# Side-chain replacements in a minibinder for a NUDIX protein

The target, a NUDIX domain-containing protein from Rhodospirillales: MDTVRNFPITGILKPADATAVIIWTPDGRYLMQVRDDIPGIFYPGHYGLFGGAREDGETFEECAIREVREELDLDIRGHLRPFTSCMLGFEPFGYGRVERVFFDCCLPEDALTGLVLTEGQRYELIDGETLLSMKRVTPYDAFALWQHINVRNSPAR

The starting design, an 80-residue minibinder: MSEDEFENELAELTELQDILFNEVLKNAPKIKGNPEIFKKVIKKLKKIVKSYKSDNPIIEKLLKFLLKVSISMLRFFKEQ

Here is the predicted structure of the unmutated complex.
């Protein structure tokens, strides 16, 4: 659990350069992490992407591979594609500017069968159209996800 | 719209996301208990999005989502 000094909610978010991975199936479903719905964590009960903070000496791609392996016991090496990024200025909170880098990773459903979950994590496969209507998607992941759903639903993309 | 034009618009939306999210973060420490700041930031987010125009319906749909996400993020900080 990351700690964020002076952040308005309990300080559980630590701003850092990070990755997020849009894991999806060819039939248009998305593997979403479901955050615990408890007070004091960042965006409780929301759906988000798997990923995490980049460690010293890692590329963003190496970070994505490591985090997904740690979170899901899933090897995504060779399946990652760069997708988008955003820059977040946490100077008003006493931190710096950080980058969140998004990859996508298209896998067949049977590759997702039997995933090993870390303690406290839960996941759901959710079709893209349902995700577009959902209210409880973390905003820092939501726009990248919505870009992917709307662009990847087009043929030949 | 050409594929190059579409990709350019997507890149512009990425820049717009940064502008909107950072407008939210800039005001986040001051938003709780300050309904005038909340109202002012909402107006600013809407104005920023309104200034971007596109004939592409996918881009227009993404602009609407981007505004919704930015407002949702602001509301989260208001409710802290």
């Amino acid at each position: 659990m990351d700690t964020v000094r002076n952040f308005p909610i309990t300080g559980i978010l630590k701003p850092a350069d990070a990755t997020a991975v849009i894991i999806w199936t060819p039939d248009g479903r998305y593997l979403m992490q479901v955050r615990d719905d408890i007070p004091g964590i960042f965006y409780p009960g929301h759906y988000g992407l798997f990923g995490g903070a980049r460690e010293d000496g890692e590329t963003f791609e190496e970070c994505a591979i490591r985090e997904v392996r740690e979170e899901l016991d899933l090897d995504i090496r060779g399946h990652l594609r760069p997708f988008t990024s955003c820059m977040l200025g946490f100077e008003p909170f006493g931190y710096g500017r950080v980058e969140r880098v998004f990859f996508d990773c298209c896998l067949p459903e049977d590759a997702l069968t039997g995933l090993v979950l870390t303690e406290g994590q839960r996941y759901e496969l959710i079709d893209g159209e349902t995700l577009l209507s959902m209210k409880r998607v973390t905003p820092y992941d939501a726009f990248a996800l919505w870009q992917h759903i709307n662009v990847r639903n087009s043929p030949a993309r | 719209m050409s594929e190059d034009e579409f990709e350019n618009e997507l890149a512009e939306l990425t820049e717009l996301q940064d502008i909107l999210f950072n407008e939210v973060l800039k005001n986040a420490p001051k938003i709780k208990g300050n309904p005038e700041i909340f109202k002012k930031v909402i107006k600013k987010l809407k104005k920023i999005v309104k200034s971007y125009k596109s004939d592409n319906p996918i881009i227009e749909k993404l602009l609407k989502f981007l505004l919704k996400v930015s407002i949702s993020m602001l509301r989260f900080f208001k409710e802290q």

The site combines a target strand (T84 to G89), neighbouring residues F90 to F93, a helical stretch (P139 to V151) and a loop bearing F42 and Y43. The binder's helix 1 follows the strand toward F93 and also meets target F143 and V151, while helix 3 lies along the helical stretch and reaches the loop.

Every structure and binding outcome described here is computed, not measured. Each mutant is made from, and compared with, the best design so far.

## 1. L13F

What happens with L13F, in the binder's helix 1?

Prediction: The modelled interaction gets weaker. L13 rests against target F143, whereas phenylalanine hardly reaches it. Binder F21 gains contact with target P139 and Y140, but binder L62 loses target Q147. The flat ring probably fits this spot less well than leucine, which stays.

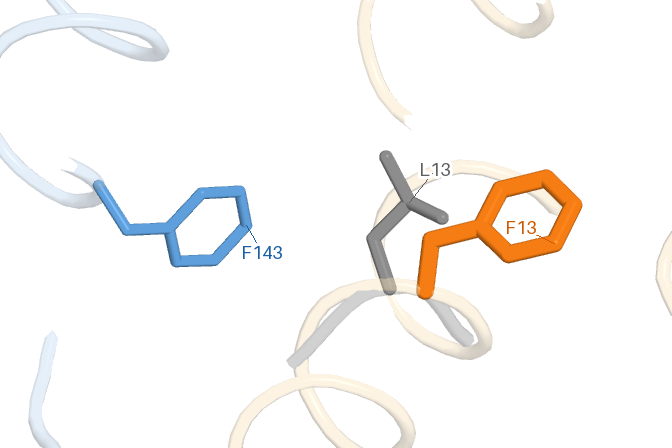
L13F near target F143, with the old side chain in gray, the new one in orange and target residues in blue. Each close-up shows one of several predicted models, with close polar atoms joined by dashes; the text goes by what most predictions agree on, which may be fewer bonds.

## 2. V69I

How does V69I, in helix 3, affect the complex?

Prediction: Predicted affinity decreases. Valine sits against target P139; isoleucine meets A142 and F143 instead, and binder F77 loses target F93. The extra carbon may nudge helix 3 out of place. Valine is kept.

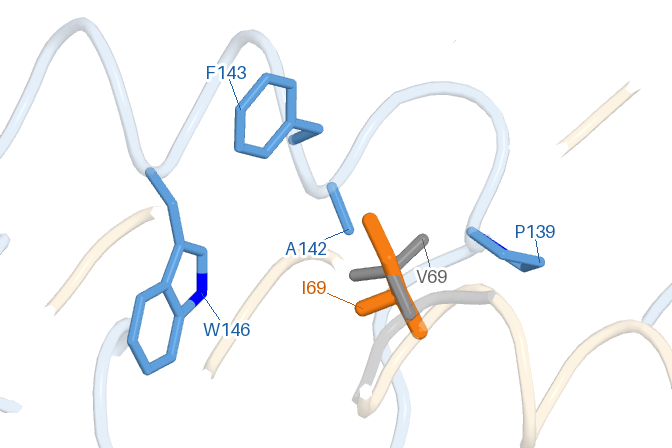
V69I with target P139, A142, F143 and W146.

## 3. F65G and F76W

What follows from combining F65G and F76W in helix 3?

Prediction: The mutant comes out ahead in the prediction and becomes the best design so far. Glycine gives up nearly all of F65's contact with target W146, while tryptophan keeps F76's partners, target F42 and Y43. The broader ring may cover that aromatic loop better, or removing F65 may let the helix settle closer. Neither replacement is tested alone, and both are carried forward.

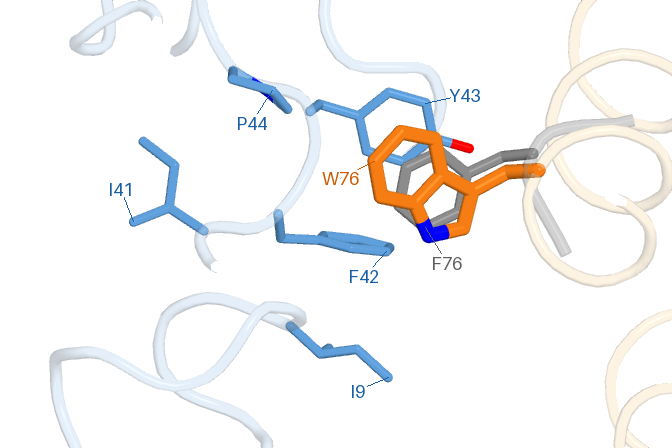
F76W with target I41, F42, Y43 and P44.

## 4. L25R

What does L25R do in helix 1?

Prediction: The modelled interaction gets much weaker. Leucine lies against target L88 and F90; arginine contacts F90 and F93. Binder D18 gains a salt bridge to target R97, but its hydrogen bond to the target M87 backbone disappears, as does the bond from binder T14 to target T84. A long, charged side chain seems to suit this hydrophobic patch poorly, so L25 remains.

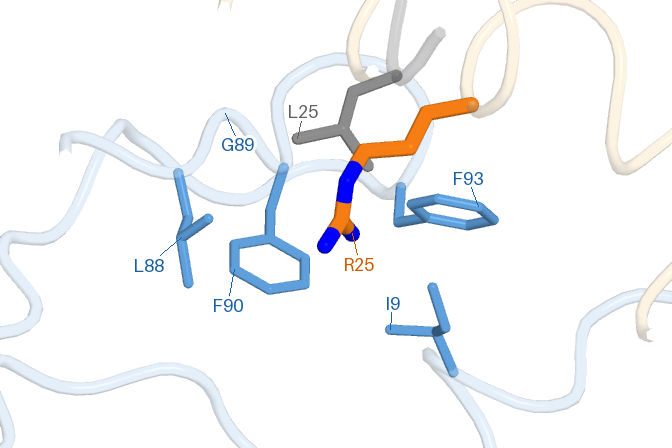
L25R with target L88, G89, F90 and F93.

## 5. K61N and L62Y

How do the helix 3 neighbours K61N and L62Y fare together?

Prediction: They come out far behind in the prediction, and neither is kept. Position 61 only grazes the target before and after. L62 nestles among target F143, W146, Q147 and N150, but tyrosine holds only W146 and Q147. Binder L13 and L66 also lose F143. Tyrosine may be too bulky here, though a contribution from K61N cannot be excluded.

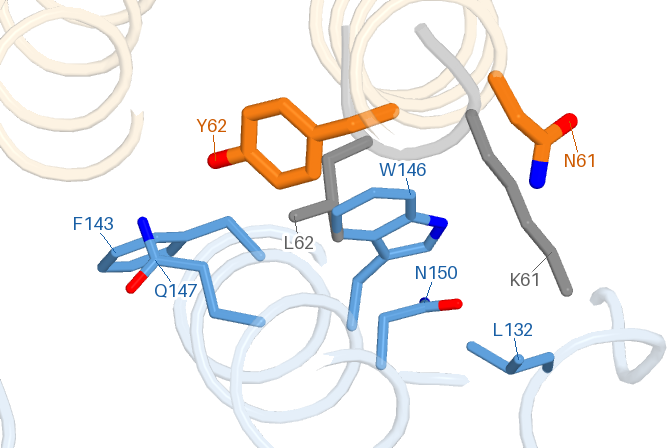
L62Y and K61N with target L132, F143, W146, Q147 and N150.

## 6. E7K

What is the effect of the charge reversal E7K in helix 1?

Prediction: Predicted affinity is essentially unchanged. Neither glutamate nor lysine makes a lasting contact with the target, which probably explains why the charge matters so little. The binder keeps E7.

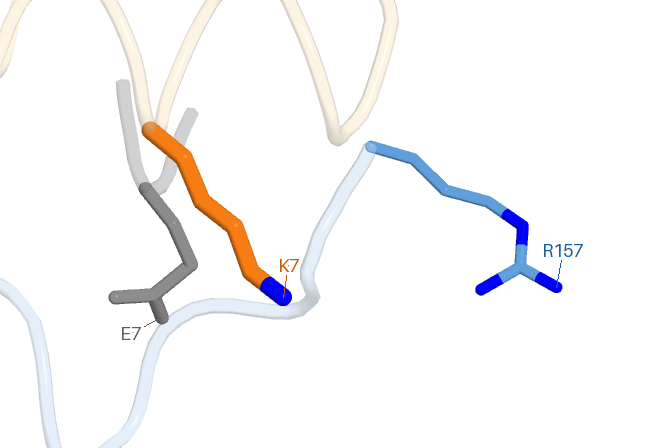
E7K with target R157.

## 7. L62A and W76Y

Where do L62A and W76Y, both in helix 3, leave the design?

Prediction: Predicted affinity decreases, and both are set aside. Alanine retains target W146 but loses leucine's contacts with F143, Q147 and N150. Tyrosine, like tryptophan, lies against target F42 and Y43, and it adds a hydrogen bond to the Y43 backbone. The lost packing at position 62 is a plausible cause, but the pair leaves each replacement's share unknown.

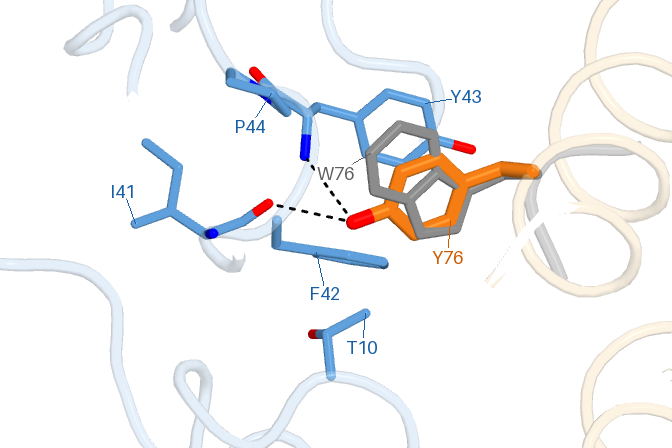
W76Y with target I41, F42, Y43 and P44.

## 8. V69A

What comes of V69A in helix 3?

Prediction: The modelled interaction holds about level. Valine now touches target P139 and W146; alanine keeps only P139, and binder L62 loses target N150. In this design, position 69 seems to tolerate a smaller side chain. With no clear gain, valine stays.

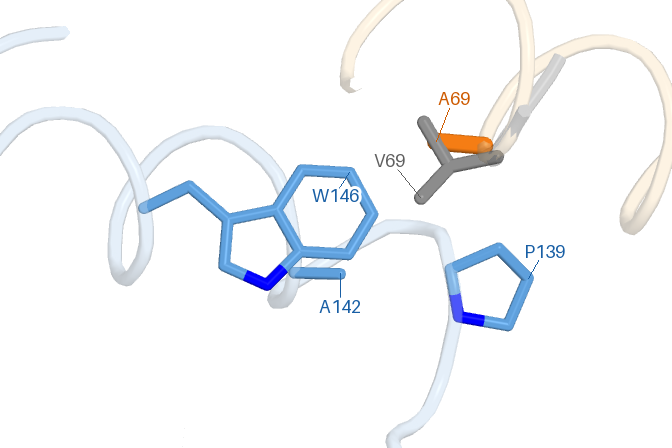
V69A with target P139, A142 and W146.

## 9. M73I

How does the design respond to M73I in helix 3?

Prediction: It comes out about even in the prediction. Isoleucine preserves methionine's contact with target P139 and also reaches target F7. Binder S72 picks up P139, while binder L62 loses target N150. Either hydrophobic side chain appears able to cover the proline, and M73 is retained.

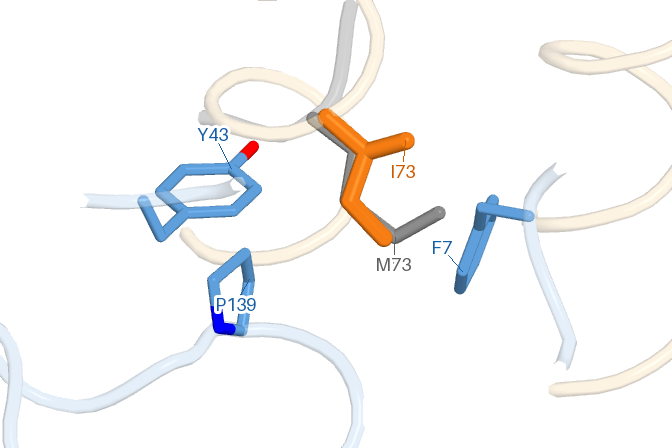
M73I with target F7, Y43 and P139.

## 10. P29F

What happens when helix 1 takes P29F?

Prediction: Predicted affinity increases, making this the best design so far. Phenylalanine has the same partners as proline, target P92 and F93, but its aromatic ring may cover them more fully. Replacing proline also restores a backbone NH, which could steady the helix.

Elsewhere, binder L25 gains target F93, binder K61 gains target W146, and binder K68 hydrogen-bonds to the target L132 backbone. The mutant is carried forward despite losing hydrogen bonds from binder T14 to target T84 and from binder N22 to the target M87 backbone.

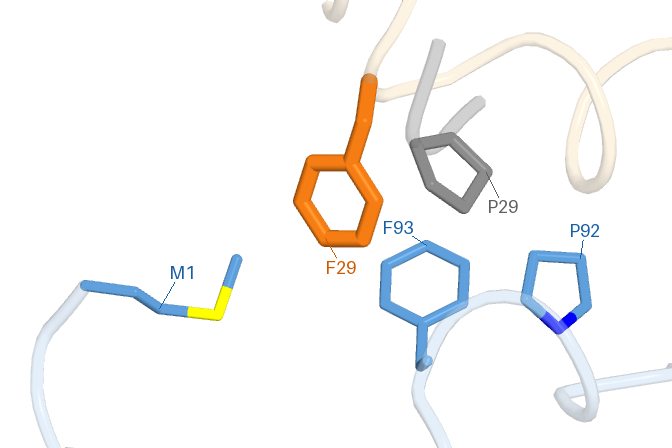
P29F with target M1, P92 and F93.

## 11. T14N and L62I

What results from T14N in helix 1 together with L62I in helix 3?

Prediction: The pair falls far behind in the prediction and is dropped. Beforehand, T14 only brushes target T84, S85 and Q147, while L62 sits against target F143, W146, Q147 and N150. The mutant cannot be placed reliably on the target, so there are no new contacts to interpret, and this result alone cannot separate the replacements.

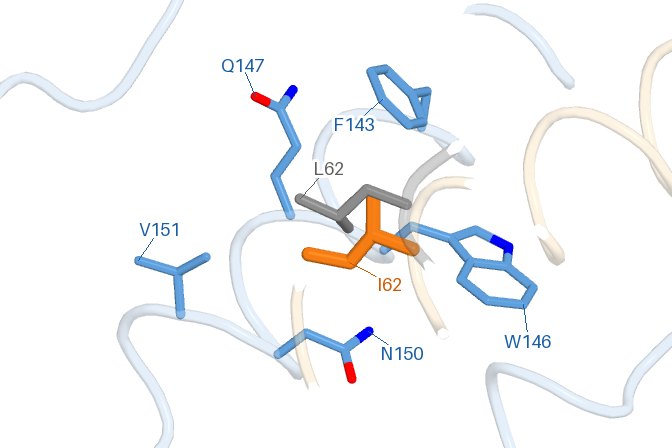
L62I with target F143, W146, Q147, N150 and V151, the mutant laid onto the earlier design's pose.

## 12. T14N and I58V

What about T14N paired with I58V in helix 3?

Prediction: Predicted affinity decreases sharply, so neither is adopted. Both positions are peripheral: 14 goes from skimming target T84, S85 and Q147 to skimming only T84, and 58 from target N150 and V151 to only V151. Binder L10 loses target V151, and binder K61 loses target W146. These changes do not readily explain so large a drop. Asparagine's modest helix propensity might contribute, but T14N is never tested alone.

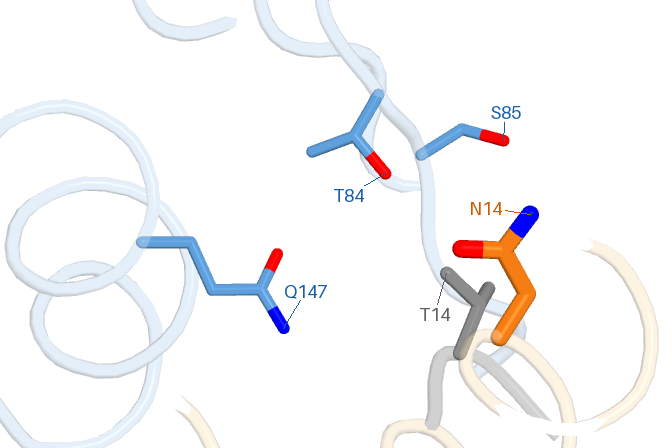
T14N with target T84, S85 and Q147.

## 13. S2T

What does S2T do in the binder's N-terminal loop?

Prediction: The modelled interaction gets far weaker, and serine stays. Neither side chain contacts the target consistently, yet the binder shifts position. Binder K61 loses target W146, binder V69 loses target A142, and binder K68 loses its hydrogen bond to target L132. The contacts at position 2 offer no explanation for this movement.

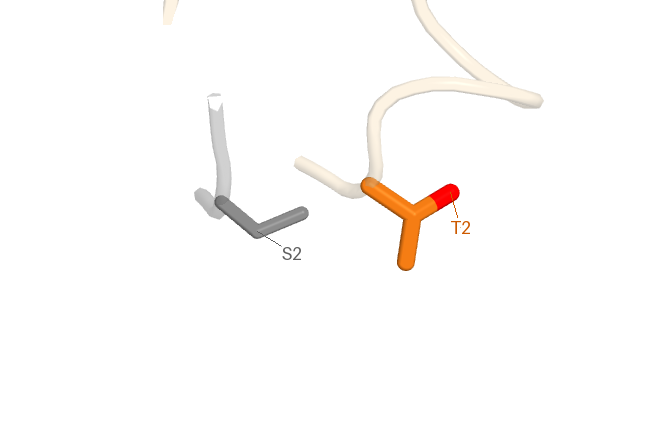
S2T with the old binder laid onto the new pose and no target residue near enough to draw.

## 14. V69A and M73E

How do V69A and M73E behave together in helix 3?

Prediction: Predicted affinity decreases steeply, and the pair is discarded. In the best design so far, V69 contacts target P139, A142 and F143; alanine merely grazes P139. M73 touches P139 and hydrogen-bonds through backbone to target Y43, while glutamate lies against both and also bonds to Y43.

V69A is tolerated in mutant 8, so its cost, if any, presumably depends on context: the neighbouring glutamate, or valine's broader contacts since P29F.

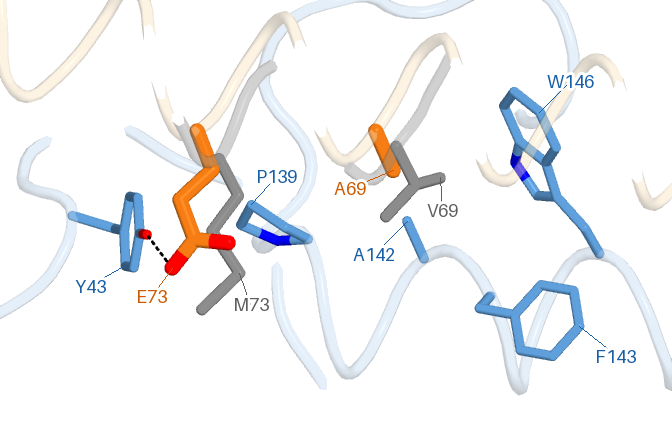
V69A and M73E with target Y43, P139, A142, F143 and W146.

## 15. L62I

What is the effect of L62I by itself?

Prediction: The mutant comes out far behind in the prediction, and leucine remains. Where L62 engages target F143, W146, Q147 and N150, isoleucine leaves the binder without a dependable placement. The two are equal in size, but isoleucine branches nearer the backbone, suggesting that shape matters here. This replacement could by itself account for mutant 11.

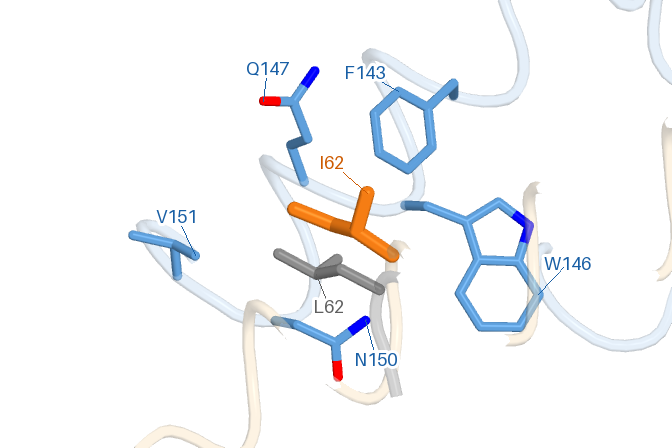
L62I with target F143, W146, Q147, N150 and V151, shown by overlaying the mutant on the earlier design's pose.

## 16. M73E

How does M73E fare by itself?

Prediction: Predicted affinity stays about the same, and methionine is kept. Glutamate still contacts target P139, presumably through its methylene groups. The backbone hydrogen bond to target Y43 goes, while binder N22 regains its bond to the target M87 backbone. The drop in mutant 14 therefore seems to require V69A, alone or in combination with the glutamate.

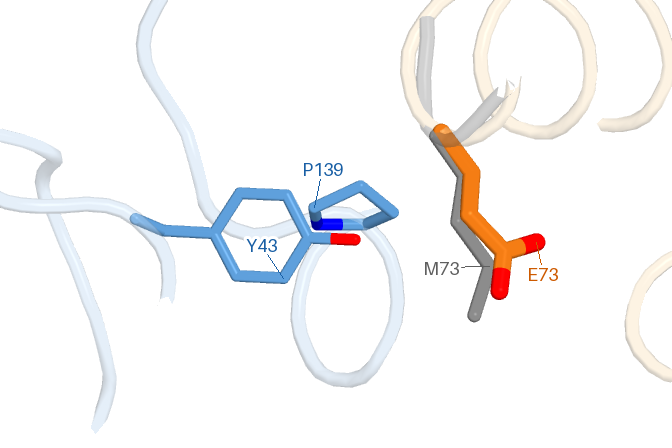
M73E with target Y43 and P139.

## The best design overall

Mutant 10 is the best design, carrying P29F, F65G and F76W. Its predicted affinity is far higher than the starting design's, and its interface is modelled with confidence.

Its sequence: MSEDEFENELAELTELQDILFNEVLKNAFKIKGNPEIFKKVIKKLKKIVKSYKSDNPIIEKLLKGLLKVSISMLRWFKEQ

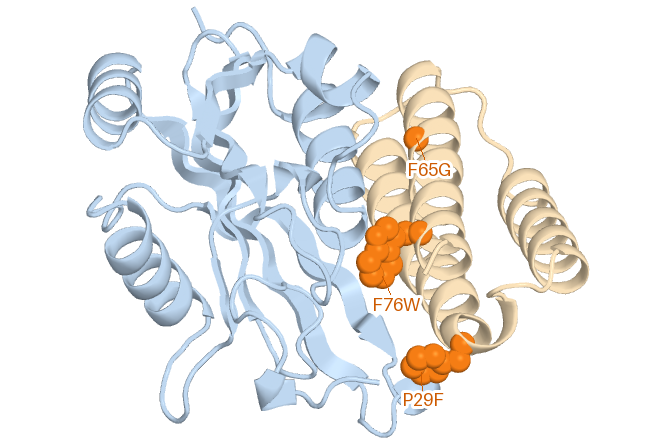
The final complex, with the target in pale blue, the binder in pale orange and side chains that differ from the start as orange spheres.

## What this target wants from a binder

The predictions favor a largely hydrophobic face on helices 1 and 3. On helix 1, that means leucine at 25 against target L88 and F93, and phenylalanine at 29 over target P92 and F93. Binder D18 and N22 add hydrogen bonds to the backbone of target M87 and G89.

On helix 3, they favor leucine at 62, among target F143, W146, Q147 and N150; every mutant that changes it falls behind. Valine is the safest choice at 69, against target P139, A142 and F143. Tryptophan at 76, on target F42 and Y43, is favored together with glycine at 65. Position 73 is more permissive, accepting methionine, isoleucine or glutamate beside target P139.

The predictions argue against phenylalanine at 13, arginine at 25, isoleucine at 62 or 69, and V69A combined with M73E. They also disfavor S2T and the T14N and I58V pair, for reasons the contacts leave unclear.